Interviewer: What kind of surface does this minibinder cover?

Designer: A patch of strands and loops on an Lcl C-terminal domain-containing protein from Arsukibacterium. It is rich in aromatic side chains, with charged residues among them, and two binder helices lie across it.

Interviewer: The target sequence is MKELIGGRYLVNNDGTVTDIQTNITWQRCSVGQTWTGETCAGEATRFKWYDAIQLSKDGWRLPTVDELDTLVFCGSGHRMPSIRPNGQFVSEANGFCKGDYVRPTINQLYFPNTPENAFWSSTPGPYGSDGGWYVGFGSGVVVYGASYFNYKVRLVRAEQ

The starting binder is MEEKFNKKFEKAVKEELKFAFKAAKEKGLGDNEEYLKELFQEKLSVLVAEFFDLSEEEIKKIKKKIARLLIKEFSKNMKGFNKKEYLKYLK

Structure prediction before any mutation:
């Protein structure tokens, strides 16, 4: 019997979880780590953005920034709103956790041993840029990342 | 180490910051000290991670170089950036 903690994720017992709010399945480990049956062992691999967007196998892919943003968890219960890449920008802040929160800013029950740094999204950066958006799990910020740099990856699959 | 901290690296950092600063200003966060602190610390951590295979002493040196670059760029572009609060990263 699968248990819903906070009514959000179903644990699939194969190193993945399914987000019932979005119907998207996530790998519990970052690419480069290994699911042990309990946790994610080893070091996450870093990718250039152009290599990260090519990570497509058996339905697994790099998430959009909107999908990746859903993983941000502020233990304080307080987060500034994030900018949507679809151009829907209101005068609200780039998302980050406020108050007394725990790093990394992800639900570690479902995503154990997640690094506190940048994770690529497939969403291209603003006009005139060369790169993509990323989420920083140190504080949950959604920021542009230049293609020069190497960031980490968590893969997602749509389970329709 | 010195090979990787070069003009290309600095240009890439400035490019990232250009778009981050623009977004912050559009949201009215240019004066938000808490946001600027989080952004600074995030960028410092992420950029230091680009330098692997370094001794503890070399990491300290590169962190200082990166912090100097960030302090300069934040000071030039973000009205709410309190430079004095970040001088500790240069020690």
């Amino acid at each position: 019997m699968k248990e819903l903690i906070g009514g959000r994720y179903l644990v699939n017992n194969d190193g993945t979880v399914t987000d019932i709010q979005t119907n998207i399945t996530w790998q519990r480990c970052s690419v480069g780590q290994t699911w042990t049956g309990e946790t994610c062992a080893g070091e996450a691999t870093r990718f250039k953005w152009y290599d990260a967007i090519q990570l497509s196998k058996d339905g697994w892919r790099l998430p959009t920034v909107d999908e990746l943003d859903t993983l941000v968890f502020c233990g304080s219960g307080h987060r500034m709103p994030s900018i949507r890449p679809n151009g829907q920008f209101v005068s609200e802040a780039n998302g980050f956790c406020k108050g007394d929160y725990v790093r990394p800013t992800i639900n570690q029950l479902y995503f154990p041993n997640t690094p506190e740094n940048a994770f690529w999204s497939s969403t291209p950066g603003p006009y005139g840029s060369d790169g993509g958006w990323y989420v920083g799990f140190g504080s949950g910020v959604v920021v542009y990342g230049a293609s020069y740099f190497n960031y980490k990856v968590r893969l997602v699959r749509a389970e329709q | 180490m010195e090979e990787k901290f070069n003009k290309k690296f600095e240009k890439a950092v400035k490019e990232e910051l250009k778009f981050a600063f623009k977004a912050a200003k559009e949201k009215g966060l240019g004066d938000n000290e808490e946001y600027l602190k989080e952004l600074f610390q995030e960028k410092l951590s992420v950029l230091v991670a680009e330098f692997f295979d370094l001794s503890e002493e070399e990491i300290k040196k590169i962190k200082k170089k990166i912090a100097r670059l960030l302090i300069k760029e934040f000071s030039k572009n973000m009205k709410g950036f309190n430079k004095k609060e970040y001088l500790k990263y240069l020690k």

How do we know what a replacement does?

Designer: All structures and outcomes here come from computation, not experiment. Each variant is compared with the parent sequence, meaning the best design so far.

Interviewer: In the binder's first helix, Val13 rests against the target's Phe149. What is the verdict on V13I?

Designer: Neutral, by prediction. Isoleucine only grazes Phe149, so its extra carbon seems to add nothing useful. The parent sequence stays.

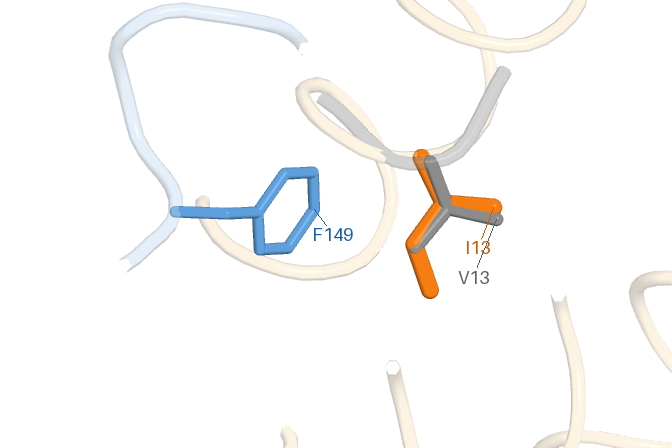
V13I beside the target's Phe149, with the old side chain gray, the new one orange and target residues blue. These views use one predicted model apiece and draw its polar contacts as dashes; some don't hold up in repeat predictions, and the text doesn't count them.

Interviewer: Take V13L with E38A. Glu38, in the binder's second helix, lies against the target's Phe96 and forms a salt bridge with Arg103. Would the pair make binding worse or better?

Designer: Better, in the model, and both enter the parent sequence. Leu13 hardly reaches Phe149. Ala38 keeps the Phe96 contact without the salt bridge, while the binder's Glu42 gains hydrogen bonds to the target's Ser139. A smaller residue may let the helix settle differently, but neither replacement can be credited alone.

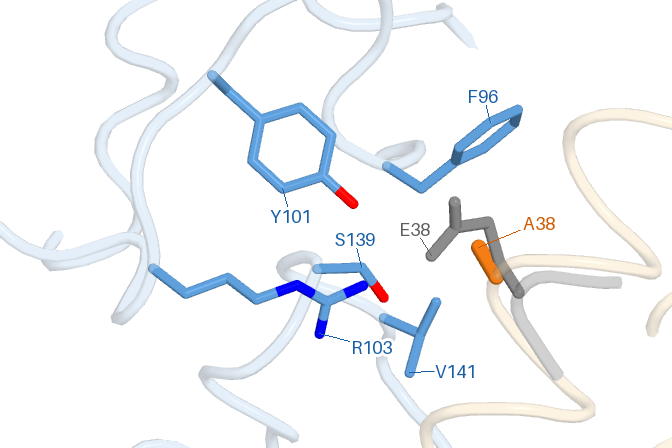
E38A with the target's Phe96, Arg103 and Ser139.

Interviewer: The backbone of the binder's Ala49 hydrogen-bonds to the target's Arg46, and Phe52, in the following loop, leans on that arginine. Do A49Q and F52W loosen the hold?

Designer: No, the predicted hold is about the same. Gln49 hydrogen-bonds to the target's Asn117, but Trp52 only brushes Arg46, and the bonds to Ser139 disappear. Gains and losses may cancel, and neither replacement is kept.

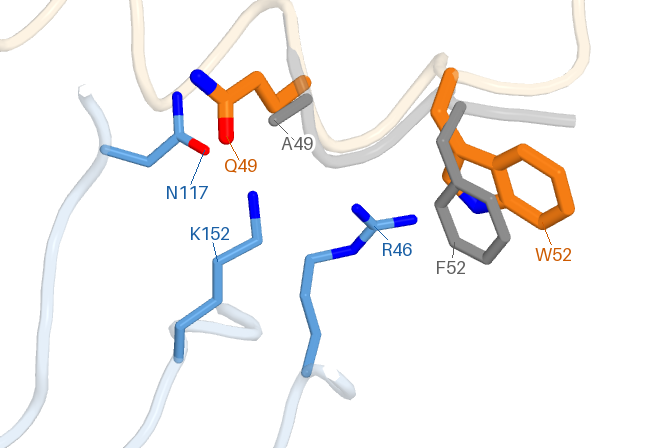
A49Q and F52W near the target's Arg46, Asn117 and Lys152.

Interviewer: Tyr35, in the binder's second helix, sits against the target's Phe96. Your verdict on Y35F?

Designer: Computed as neutral, so tyrosine stays. Phenylalanine keeps that contact and also reaches the target's Ile83. The hydroxyl appears dispensable.

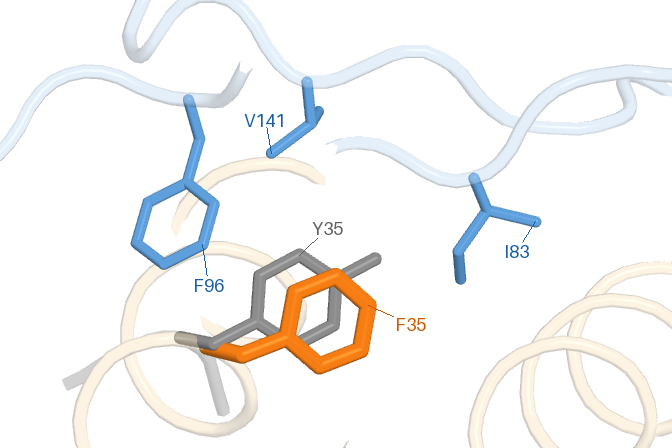
Y35F with the target's Ile83, Phe96 and Val141.

Interviewer: Glu26, in the binder's first helix, only skims the target's Pro85. Would E26K help or hurt?

Designer: Neither, the prediction says, and it is dropped. Lysine finds no lasting contact, so this position is probably too peripheral for its charge to matter.

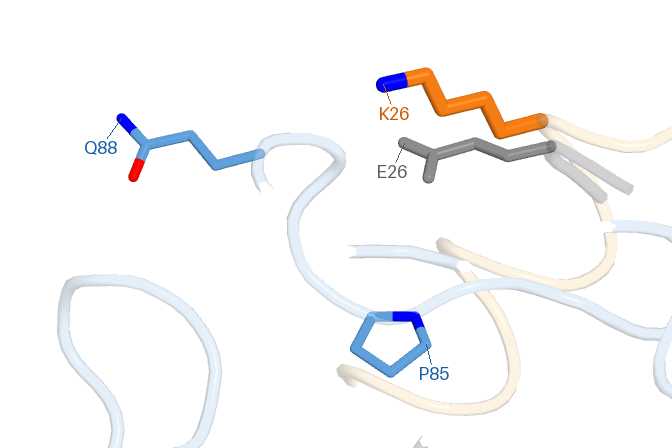
E26K near the target's Pro85 and Gln88.

Interviewer: The binder's Glu50, late in the second helix, lies on the target's Phe149 and hydrogen-bonds to the side chain and backbone of Asn150. Does E50R weaken the grip?

Designer: Yes, the modelled grip is weaker, so glutamate remains. Arginine preserves those contacts but brings positive charge close to the target's Arg46, and the binder's Phe52 loses its contact there. Repulsion is the likely cause.

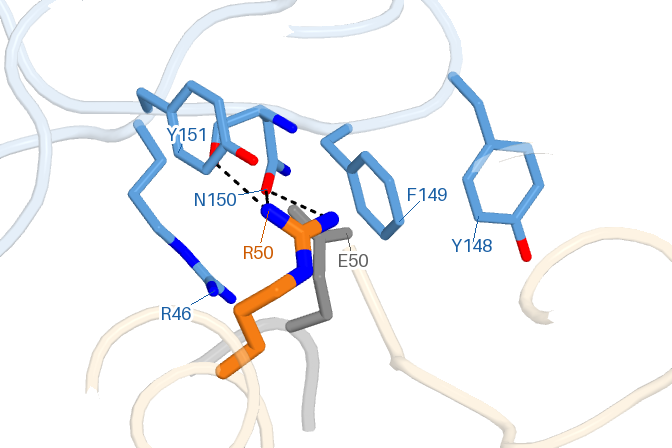
E50R with the target's Arg46, Phe149 and Asn150.

Interviewer: Ser45, on the same binder helix, makes only glancing contact with the target's Asn117. How does S45D fare?

Designer: It is predicted to be neutral and isn't kept. Aspartate forms a salt bridge with the target's Arg103, but the binder's Glu42 loses its bonds to Ser139, which may offset the gain.

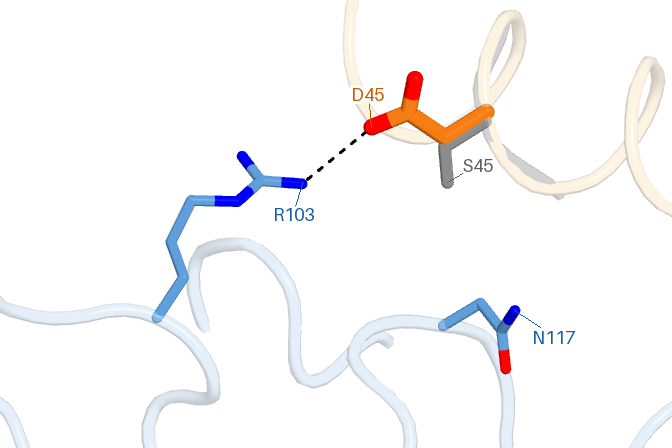
S45D with the target's Arg103 and Asn117.

Interviewer: Next door, the binder's Val46 nestles against the target's Asn117, Ala118 and Tyr151. Would V46S make binding worse or better?

Designer: Better, as computed, and it joins the parent sequence. Serine still touches Tyr151 and hydrogen-bonds to the backbone of Ala118. The binder's Glu42 also bonds to that backbone, leaving Ser139, and Ser45 bonds to the backbone of the target's Glu116, though Ala49 loses its bond to Arg46. The hydroxyl probably satisfies a backbone group that valine could only cover.

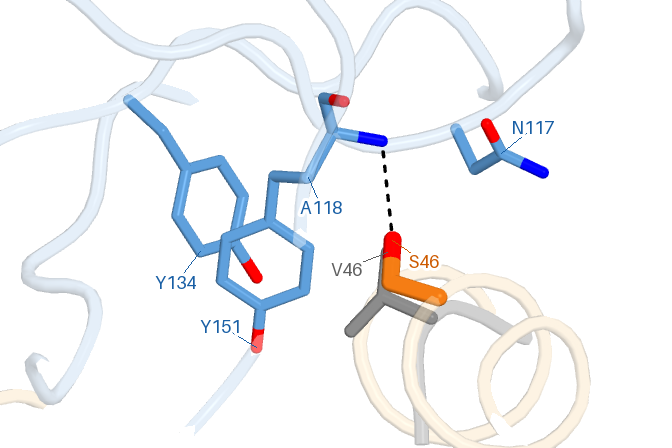
V46S with the target's Asn117, Ala118 and Tyr151.

Interviewer: With the binder's Ser46 bonded to Ala118 and touching Tyr151, does S46T reduce the hold?

Designer: No, the expected hold is much the same, and serine stays. Threonine keeps both interactions and adds packing against Ala118. Since it is shaped like valine yet performs like serine, the hydroxyl seems to matter more than size.

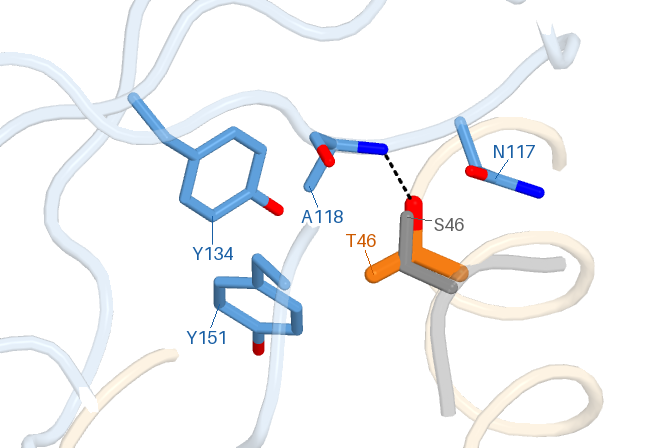
S46T with the target's Asn117, Ala118 and Tyr151.

Interviewer: Midway along the second helix, the binder's Glu42 hydrogen-bonds to the backbones of the target's Ala118 and Gly138, and lies against Tyr134, Gly136 and Val141. What is the verdict on E42M?

Designer: Strongly detrimental, by prediction, so it is rejected. Methionine retains the packing but makes neither hydrogen bond, and the binder's Ser45 lets go of Glu116. This site apparently needs a polar group as well as something to fill it.

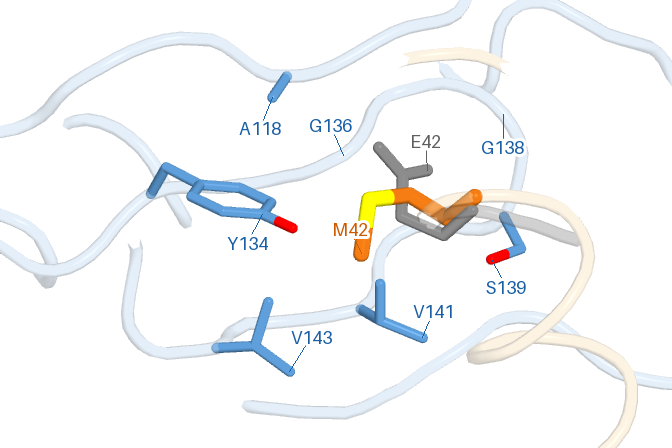
E42M with the target's Ala118, Tyr134, Gly136, Gly138 and Val141.

Interviewer: In the parent sequence, Ser45 bonds to the backbone of the target's Glu116. Would S45N be worse or better?

Designer: Neither, in the model, and serine is retained. Asparagine loses the bond and scarcely meets Glu116, which suggests that this bond contributes little by itself.

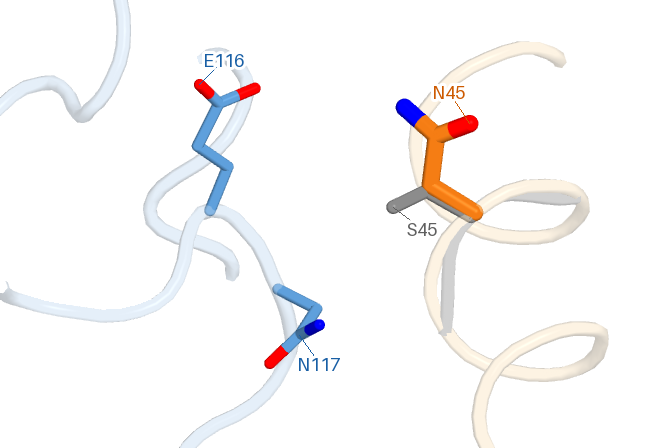
S45N with the target's Glu116 and Asn117.

Interviewer: On the binder's first helix, Phe19 covers the target's Pro126, Ser129 and Tyr144, while Ala23 has no consistent partner. Do F19W and A23L weaken the hold?

Designer: No, it is predicted to stay level, and neither is carried forward. Trp19 covers the same residues, and Leu23 reaches the target's Ile83 and Trp133. The bulk is accommodated, but the contacts don't explain why it brings no gain.

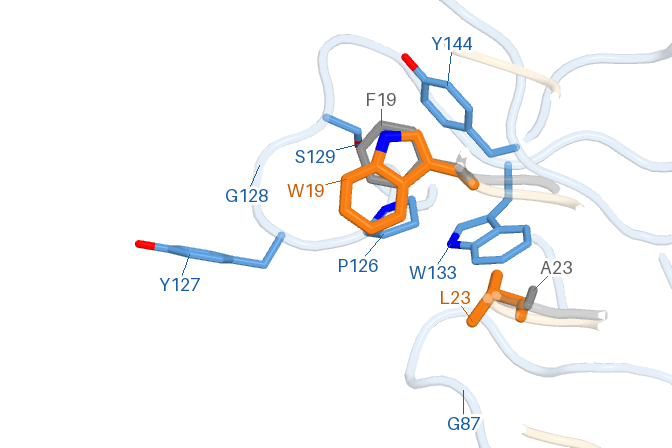
F19W and A23L with the target's Pro126, Ser129, Trp133 and Tyr144.

Interviewer: Now F19Y, at that same ring, comes with N6E, where the binder's loop residue Asn6 just brushes the target's Tyr148. Verdict?

Designer: Detrimental, as modelled, so both are dropped. Glu6 makes no stable contact, and Tyr19 trades the target's Pro126 for Tyr127. The binder's Glu15 loses its hydrogen bond and packing with Tyr144, and Glu42 its bond to Gly138. A shifted ring might disturb its neighbours, but the two replacements' effects can't be separated.

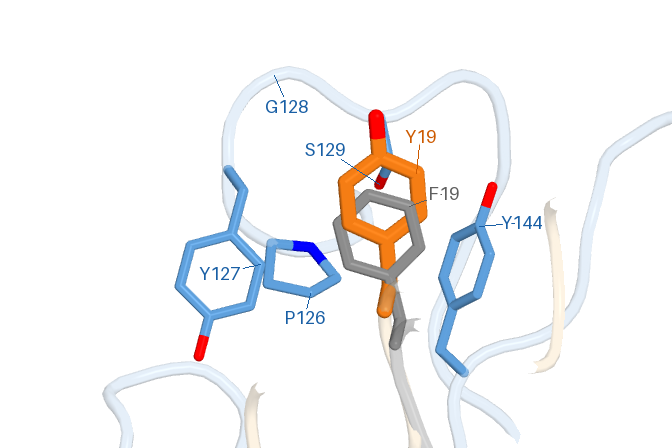
F19Y with the target's Pro126, Tyr127, Ser129 and Tyr144.

Interviewer: The binder's Ala49 now has only faint contact with the target's Arg46, Asn117 and Lys152. Would A49D make binding worse or better?

Designer: Better, by prediction, and it enters the parent sequence. Aspartate forms salt bridges with Arg46 and Lys152, and the backbone bond to Arg46 returns. The binder's Glu42 also switches from Ala118 back to Ser139. Charge pairing is the likely reason, consistent with uncharged glutamine bringing no gain here, although that came alongside F52W.

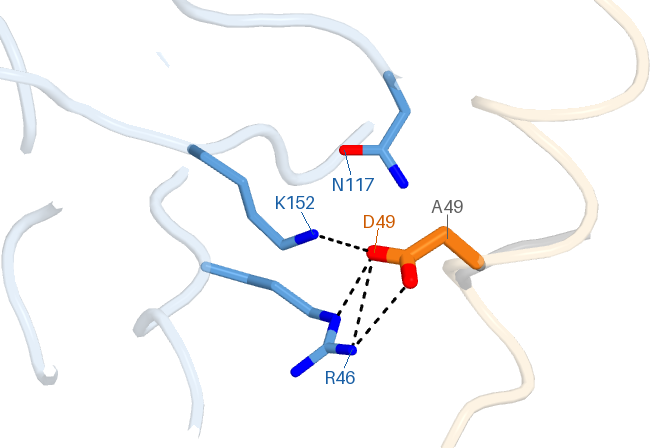
A49D with the target's Arg46, Asn117 and Lys152.

Interviewer: The binder's Lys4, in the opening loop, grazes the target's Tyr148. Glu42 now bonds to Gly138 and Ser139 and rests on Gly136 and Val141. Do K4R and E42D reduce the hold?

Designer: No, the computed hold is about unchanged, and neither is adopted. Arg4 remains marginal. The shorter Asp42 gives up the Gly138 and Ser139 bonds but hydrogen-bonds to the target's Tyr134 and still touches Val141. Unlike methionine, it finds a polar partner, which may be why the pair is tolerated.

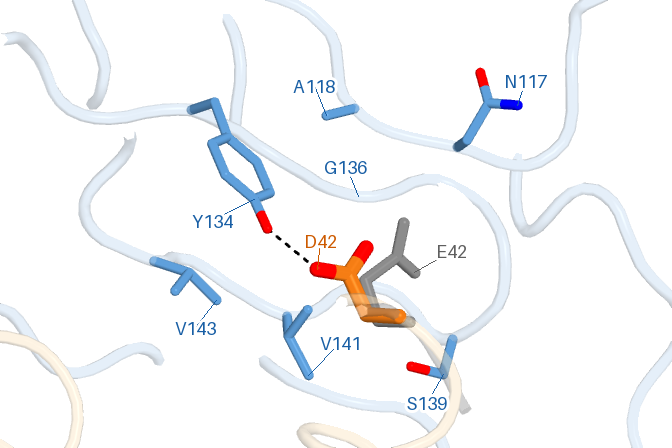
E42D with the target's Tyr134, Gly136, Ser139 and Val141.

Interviewer: Which design comes out best overall?

Designer: The one carrying V13L, E38A, V46S and A49D. It is predicted to bind far better than the start, with a confidently modelled interface. Its sequence is MEEKFNKKFEKALKEELKFAFKAAKEKGLGDNEEYLKALFQEKLSSLVDEFFDLSEEEIKKIKKKIARLLIKEFSKNMKGFNKKEYLKYLK

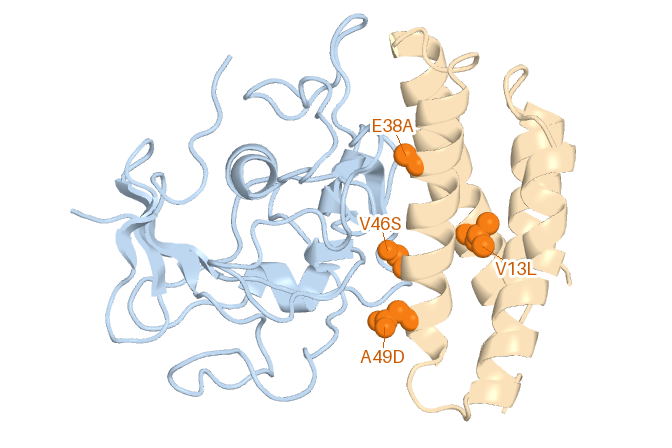
The final complex, with the target pale blue, the binder pale orange and side chains that differ from the start as orange spheres.

Interviewer: So what does this target want from a binder?

Designer: The predictions favor nonpolar cover for its aromatic residues and well-placed polar groups between them. The binder's Phe9, Ala12 and Leu47 meet the target's Phe149, Phe19 meets Tyr144, and Tyr35 and Ala38 meet Phe96. The binder's Glu15, Glu16 and Lys43 add hydrogen bonds around Tyr144, though those positions go untested.

The clearest preferences lie on the binder's second helix: a hydrogen-bonding acid at 42, a small hydroxyl at 46 for the target's Ala118 backbone, and acids at 49 and 50, near the target's Arg46. The predictions argue against a nonpolar side chain at 42, positive charge at 50, and N6E combined with F19Y. Extra bulk at the edges, or a new bond that comes at the cost of others, brings no predicted gain.